# Fitting a nanobody to bacterial cytidine deaminase

How does a binder grip a surface where greasy side chains, charges and exposed backbone lie side by side? This site on bacterial cytidine deaminase brings together the N-terminal tail, helical surfaces and a strand edge. Covering its nonpolar parts is generally favorable, but any polar group cut off from water needs a new partner.

The target sequence: MLINDKVLLQMANDARKNAYCPYSKFPVGAALLCSDGAVFTGVNVENAVNGLSICAERTAIFKAISEGHHDFVKLAVSCASDACRPCGACRQVIFEHAPEIEILMGNPDGSFVRTTIRDLLPEAFERPG

The starting nanobody: QVQLQESGGGLVQAGGSLRLSCAASGTLYSLNVMGWYRQAPGKEREFVAAIYSDGSTNYADSVKGRFTISRDNAKNTVYLQMNSLKPEDTAVYYCAVLNYSPRRGYSDLYWGQGTQVTVSS

Here is the predicted structure of the unmutated complex.
């Protein structure tokens, strides 16, 4: 495939410039690689009411789904923190749509820690039945 | 929005060389990936090589050591130098560009029309 892990993380990092984060001042970017090679990026979009804020990972996933993409193979997350981690709500959303997805948690120097959503959210909630 | 034009294909004897070119026109953003795929008759299109905007490269195992990808960022042109050609390299070669739009928040994948490479025994 044309996209490798370094480029995917770089796309996540470049997307951060578009974050709407007036309350936290902490821009986060995400890049979602689909099985057909398409990439969707997302950024955190904050709200004065914290419960209405949307993380970068969710904006990327929801954008991809709304454009008809459902097979996600890799998600890169970039922010100013080492091993930029999805929050718990984002882990649940990631698990819902891509339970086998690989996650690249970016470091500020452009390196990353590789993991899976199953490692980040063990015993994830699933509806009975 | 991006148009791709391949050139440099043709007929060559086994062990010979060809150089493919692909010029991209239209708007290319600073973060893009240029590369090559190929498709032999009755087979699926397969990845050959990619070059990133920082100059780093990636090759399919079947072409490592024989093919070299390069790019001219000023001309938005990607090249594929194909050495030690084999009959198995016979295929239509397609230029591909992944163009990431920071404003739109997604990437578009563009394809050229293809150029025929035929390697005879």
């Amino acid at each position: 495939m044309l996209i490798n892990d370094k480029v995917l993380l770089q796309m996540a990092n470049d997307a951060r410039k578009n974050a709407y984060c007036p309350y936290s001042k902490f821009p986060v970017g995400a890049a979602l690689l689909c099985s057909d090679g398409a990439v969707f990026t997302g950024v955190n979009v904050e709200n004065a009411v914290n419960g209405l804020s949307i993380c970068a990972e969710r904006t990327a996933i929801f954008k991809a789904i709304s454009e008809g993409h459902h097979d996600f193979v890799k998600l890169a997350v970039s922010c100013a923190s080492d091993a930029c981690r999805p929050c718990g709500a984002c882990r649940q959303v990631i698990f819902e749509h891509a339970p086998e997805i690989e996650i690249l948690m970016g470091n500020p120097d452009g390196s990353f820690v590789r993991t899976t959503i199953r490692d980040l959210l063990p015993e994830a909630f699933e509806r009975p039945g | 929005q991006v148009q791709l034009q391949e050139s440099g294909g043709g007929l060559v004897q086994a062990g010979g060389s060809l150089r493919l070119s692909c010029a991209a026109s239209g708007t290319l953003y600073s973060l893009n990936v240029m590369g090559w795929y190929r498709q032999a008759p009755g087979k699926e299109r397969e990845f050959v090589a990619a070059i990133y905007s920082d100059g780093s490269t990636n090759y399919a195992d079947s072409v490592k050591g024989r093919f070299t990808i390069s790019r001219d960022n000023a001309k938005n042109t990607v090249y594929l130098q194909m050495n030690s050609l084999k009959p198995e390299d016979t295929a239509v070669y397609y230029c591909a560009v992944l163009n990431y739009s920071p404003r739109r928040g997604y990437s578009d994948l563009y394809w050229g029309q293809g150029t025929q490479v035929t390697v005879s025994s």

Nothing here is measured in a lab: structures and outcomes alike are computed. Residues are numbered sequentially along each chain, not by an antibody scheme. Each step mutates the nanobody and is compared with the reference, the best design so far.

## 1. S56D and Y106W

S56 in CDR2 grazes the target's K6, while Y106 in CDR3 rests on its F40. What do an acid and a larger ring bring?

The pair ranks about the same and is not kept. D56 forms a salt bridge with K6, and W106 reaches target K63 and E67 as well as F40. Added contacts need not pay, perhaps because charged groups must shed water to make them.

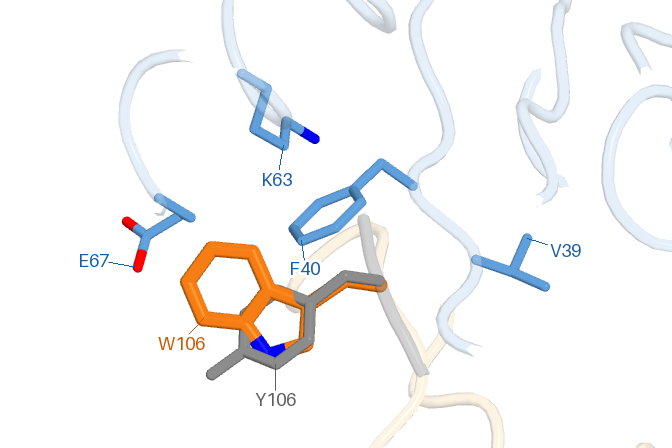
Y106W, with the old side chain gray, the new one orange, and target V39, F40, K63 and E67 blue. The close-ups each come from a single predicted structure, whose polar contacts are dashed; the discussion ignores those that don't recur across predictions.

## 2. R104Y

R104 in CDR3 only brushes target K63. What happens when tyrosine takes its place?

Predicted affinity decreases, so R104 stays. The variant cannot be placed reliably on the target, and arginine's marginal contact does not explain the loss.

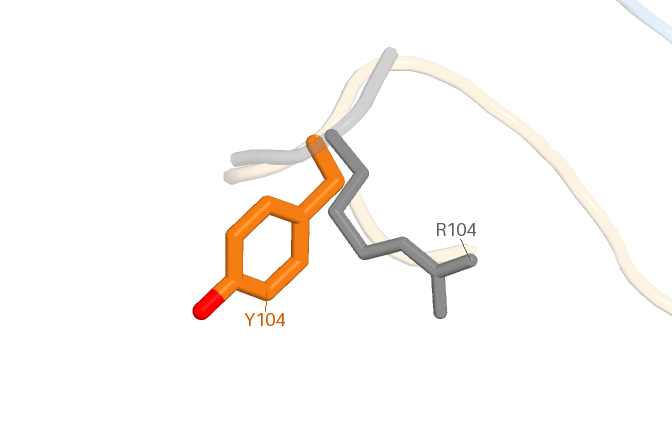
R104Y, with no target residue close enough to draw.

## 3. Y100H

Y100 in CDR3 lies against target M11 and T41 and hydrogen-bonds to T41. How does the smaller histidine compare?

Predicted binding is essentially unchanged, and the reference stands. H100 touches T41 but loses the hydrogen bond and M11. Elsewhere, binder L31 leaves target Q10, and binder S107 loses its side-chain bond to target V39. The contacts do not show why these losses are tolerated.

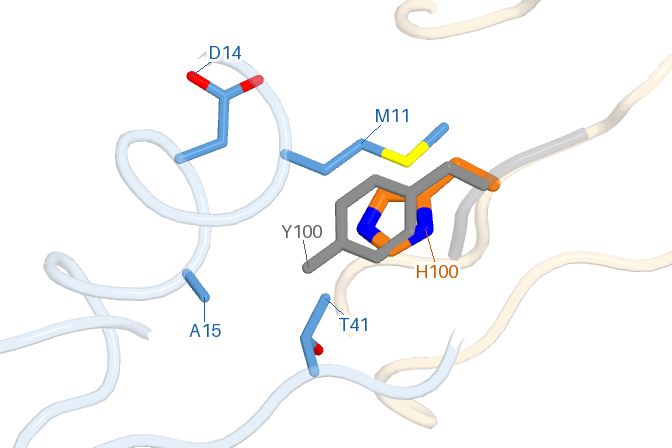
Y100H beside target M11, D14, A15 and T41.

## 4. G35I

G35 in CDR1 sits just within reach of target L2. What does a branched hydrocarbon do here?

The variant ranks worse and is dropped. No dependable pose emerges, but isoleucine plausibly crowds the space that L2 occupies.

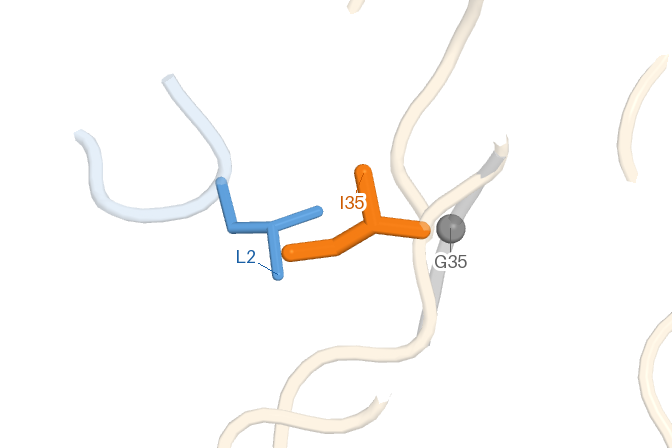
G35I laid onto the reference pose, near target L2.

## 5. L98T

L98 in CDR3 leans on target I3. What follows from a smaller, partly polar threonine?

L98T is predicted to boost binding and joins the reference. T98 still meets I3, although binder S107 loses its side-chain bond to the target's V39 backbone. No new contact explains the gain; a compact, beta-branched residue may simply fit more easily.

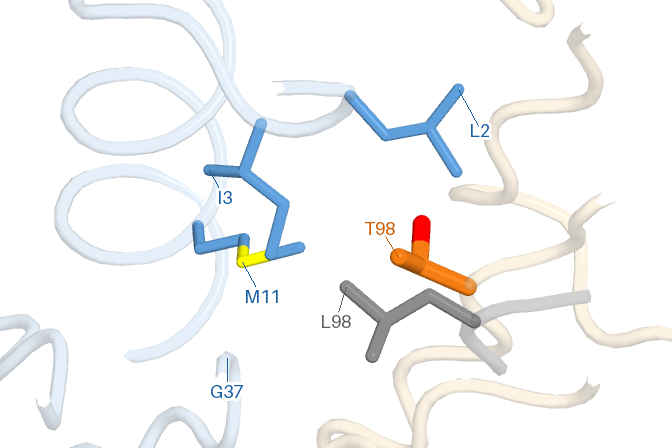
L98T among target L2, I3, M11 and G37.

## 6. Y52F

Y52 in CDR2 covers target N4 and V7 and, in this reference, hydrogen-bonds to N4. What if its hydroxyl is removed?

Predicted affinity decreases sharply, and Y52 is retained. The variant's pose is uncertain, but since only the hydroxyl differs, its hydrogen bonding probably helps secure the target's tail.

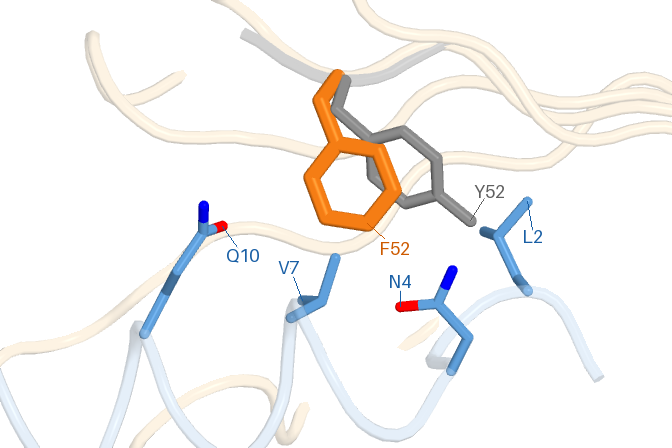
Y52F laid onto the reference pose, with target L2, N4, V7 and Q10.

## 7. S107A

S107 in CDR3 touches target V39 and pairs with it backbone to backbone. What does removing a hydroxyl do here?

This design ranks better and becomes the reference. A107 preserves both interactions with V39 and also contacts target M11. Backbone pairing needs no side-chain hydroxyl, and a methyl group likely suits these nonpolar neighbors better.

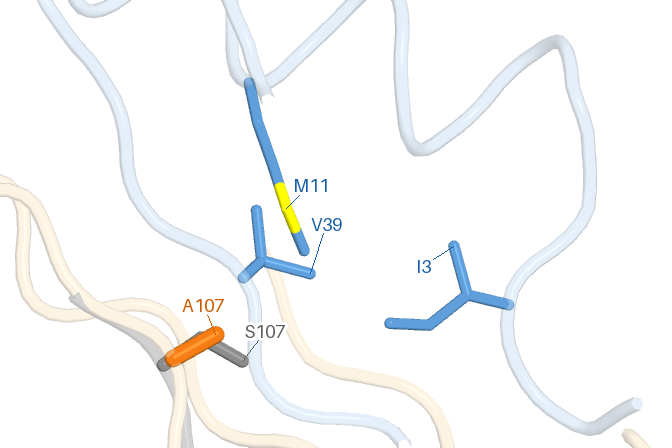
S107A with target I3, M11 and V39.

## 8. L31I

L31 in CDR1 lies along Q10, M11 and D14 of a target helix. Does it matter where the side chain branches?

The isoleucine version is expected to be a stronger binder and is carried forward. I31 touches the same residues, so the contacts leave the gain unexplained. Branching nearer the backbone may steady the loop.

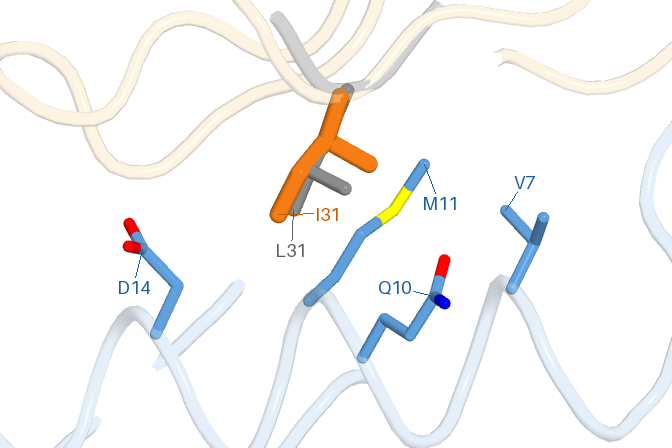
L31I against target V7, Q10, M11 and D14.

## 9. Y52S and Y106W

Y52 now hydrogen-bonds to the backbone of target L2 while covering N4 and V7, and Y106 rests on target F40. What if the first shrinks and the second grows?

The pair ranks far worse and is discarded. S52 scarcely reaches V7, while W106 contacts F40 and target E67. Binder I31 loses target Q10, and binder D54 loses its salt bridge to target K6. Steps 1 and 6 make Y52S the likelier cause, though it is not isolated.

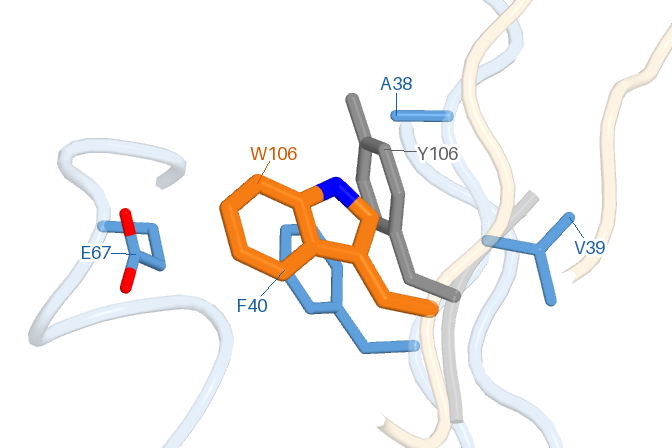
Y106W beside target A38, V39, F40 and E67.

## 10. A96L and Y100K

A96 in CDR3 skims target L2; Y100 contacts target M11, D14 and T41, with a hydrogen bond to T41. How do a bulkier residue and a positive charge fare together?

They are predicted to diminish binding greatly, and neither is kept. Without a trustworthy pose, either crowding near L2 or loss of the ring could be responsible.

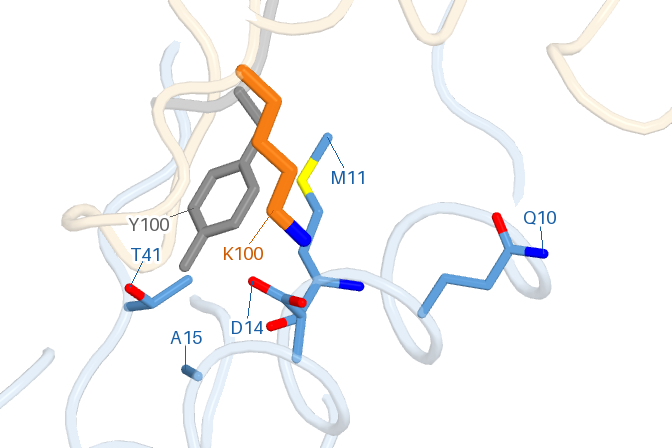
Y100K laid onto the reference pose, with target Q10, M11, D14, A15 and T41.

## 11. G35A

Return to G35, at the fringe of target L2. What does a single methyl group do?

The design is expected to be a much weaker binder, so glycine stays. A35 still hardly meets L2, but its neighbors change: binder L109 gains contact with L2, binder F47 loses it, and Y52 loses its bond to the L2 backbone. Together with step 4, this suggests that glycine leaves room for the tail to seat.

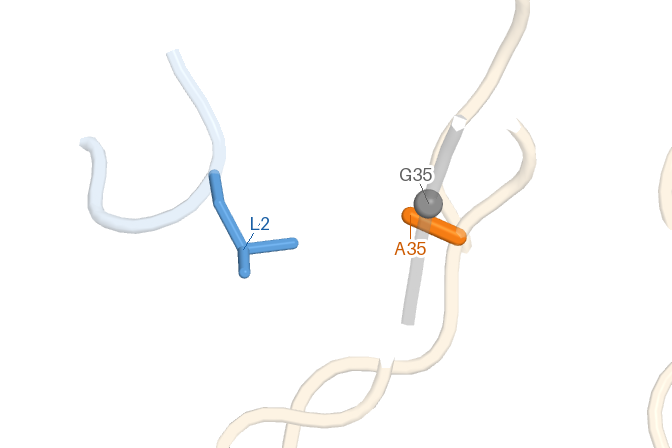
G35A next to target L2.

## 12. Y100F

Y100 spans target M11, D14 and T41, with its hydroxyl bonded to T41. How does the bare ring compare?

It ranks worse, leaving the reference unchanged. F100 keeps the same neighbors without the hydrogen bond. Yet histidine also loses that bond in step 3, at no evident cost in an earlier design, so the preference may be for a ring with some polarity.

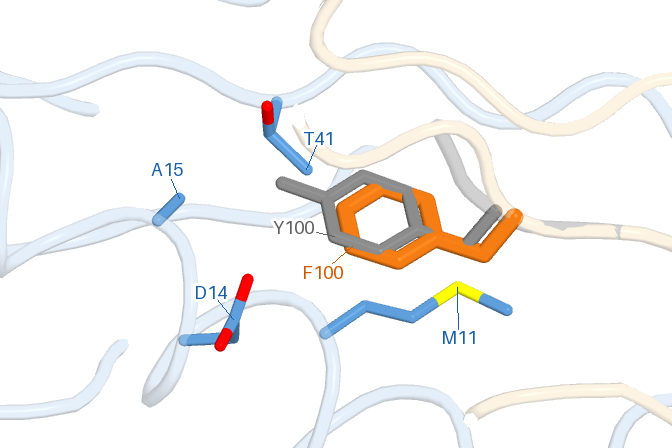
Y100F with target M11, D14, A15 and T41.

## 13. G105F and Y106K

G105 in CDR3 hydrogen-bonds through its backbone to target T41 and K63, while Y106 sits on target F40. What if one position gains a ring and the next trades its ring for a charge?

Predicted affinity increases, and both mutations enter the reference. F105 keeps the bonds to T41, loses the one to K63, and spreads over target N18, T41, V43 and K63. K106 still lies on F40 and forms a salt bridge with target E67. Added burial and charge pairing could each help, but their shares cannot be separated.

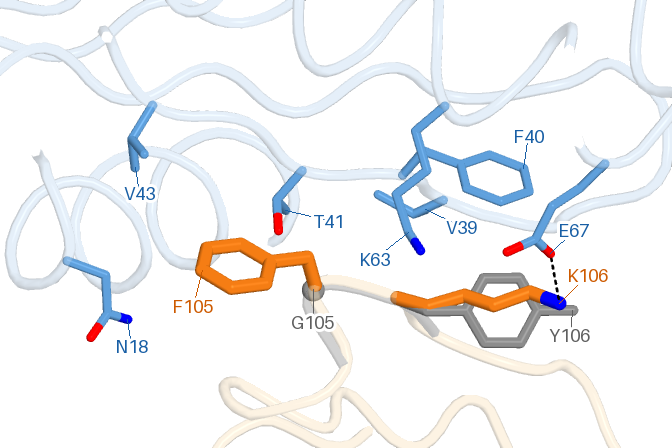
G105F and Y106K with target N18, V39, F40, T41, V43, K63 and E67.

## 14. Y100F and A107V

Y100 still touches target M11 and D14 and bonds to T41, while A107 nestles against M11 and pairs with target V39. What comes of making both more hydrophobic?

The variant ranks far worse and is set aside, with no reliable pose to inspect. Y100F is already unfavorable alone, and valine may add crowding beside the backbone pairing.

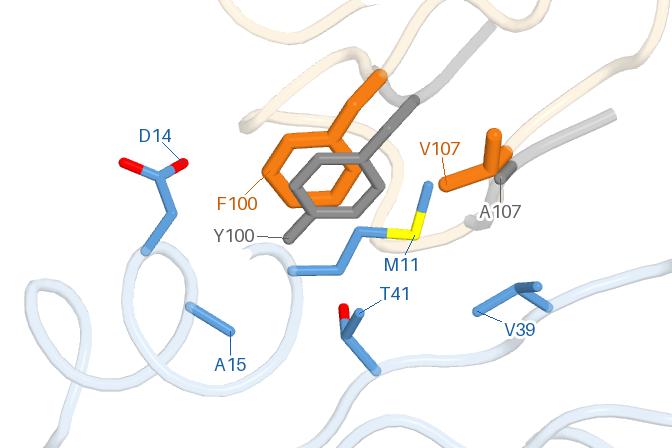
Y100F and A107V near target M11, D14, A15, V39 and T41.

## 15. K106H and A107S

K106 engages target F40 and E67, and A107 contacts target M11 and V39. Where do histidine and serine take the design?

Predicted affinity decreases steeply, so the reference holds. H106 keeps F40 but lacks the salt bridge, while S107 retains alanine's contacts. Losing the charge pair and reversing step 7 probably both contribute.

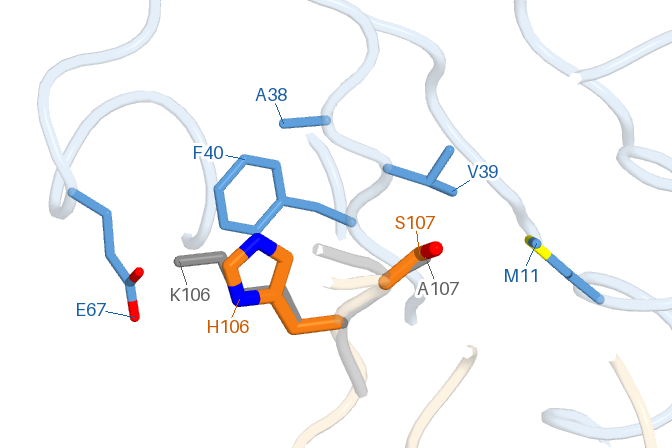
K106H and A107S with target M11, A38, V39, F40 and E67.

## 16. I31L and Y52S

I31 meets target Q10, M11 and D14; Y52 touches target N4 and bonds to the L2 backbone. What is the effect of leucine and serine together?

This pair is predicted to diminish binding and is not adopted. L31 loses Q10, and S52 merely grazes target V7. Earlier steps cast suspicion on both mutations, though the contacts do not explain why the drop is milder than in step 9.

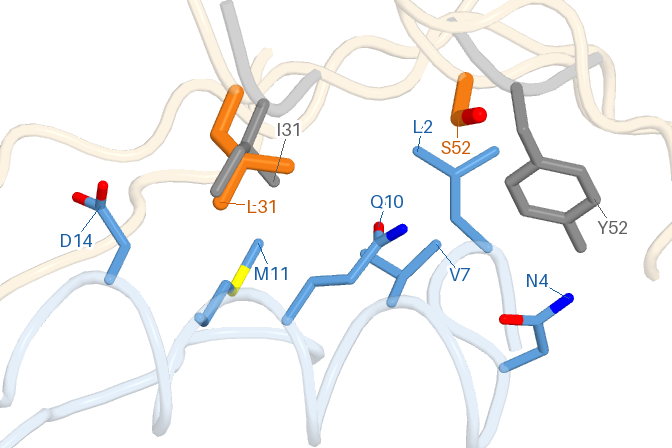
I31L and Y52S with target L2, N4, V7, Q10, M11 and D14.

## 17. T98R

T98 sits against target I3. What does a long, charged arginine do in its place?

The result is expected to be a far weaker binder, and T98 remains. Its placement is unresolved, but arginine is probably too large or too charged for this largely nonpolar spot.

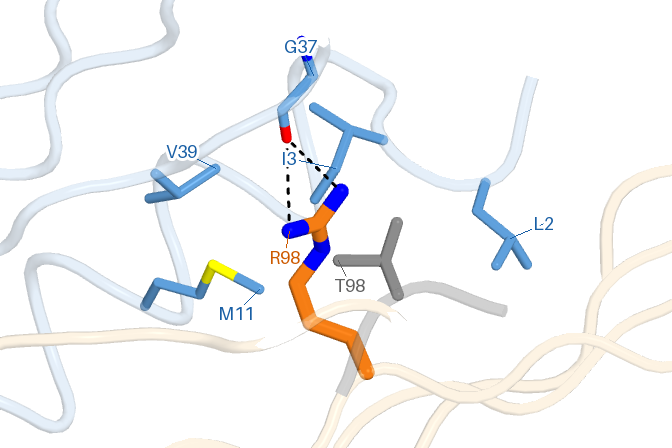
T98R among target L2, I3, M11, G37 and V39.

## What does this target want?

The best design is the reference from step 13, carrying L31I, L98T, G105F, Y106K and S107A. It ranks far better than the start, and its interface is confidently predicted.

Its sequence: QVQLQESGGGLVQAGGSLRLSCAASGTLYSINVMGWYRQAPGKEREFVAAIYSDGSTNYADSVKGRFTISRDNAKNTVYLQMNSLKPEDTAVYYCAVTNYSPRRFKADLYWGQGTQVTVSS

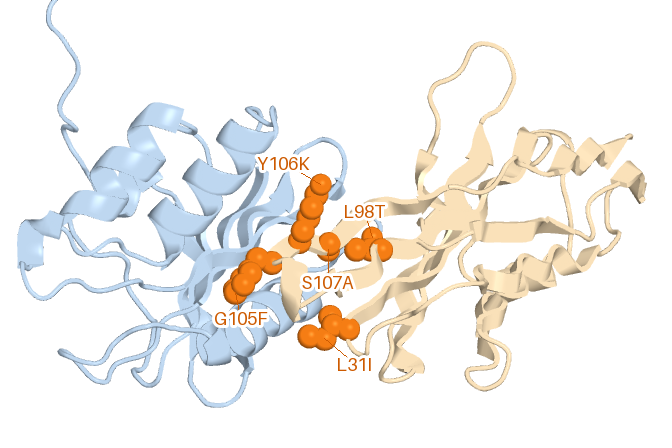
The whole final complex, with the target pale blue, the binder pale orange, and side chains that differ from the start as orange spheres.

At the target's tail, the predictions favor a nonpolar cradle with room inside. Binder V33, Y37 and F47 surround target L2, with glycine preferred at binder position 35. Y52 supplies a ring and a hydrogen-bonding hydroxyl, and compact T98 meets target I3. Along the helix, they favor beta-branched I31 and a ring with some polarity at position 100, while binder D54 pairs with target K6.

At the strand edge, the modelled grip uses backbone hydrogen bonds from binder positions 105 and 107 to target T41 and V39. Small, nonpolar A107 is favored, as is the combination of aromatic F105 with positive K106 facing target E67.

The predictions argue against added bulk at binder position 35, removing the hydroxyl of Y52, arginine at 98, phenylalanine at 100 and tyrosine at 104. They also counsel care with residues that seem to touch almost nothing, since an apparent gap may be space the target needs.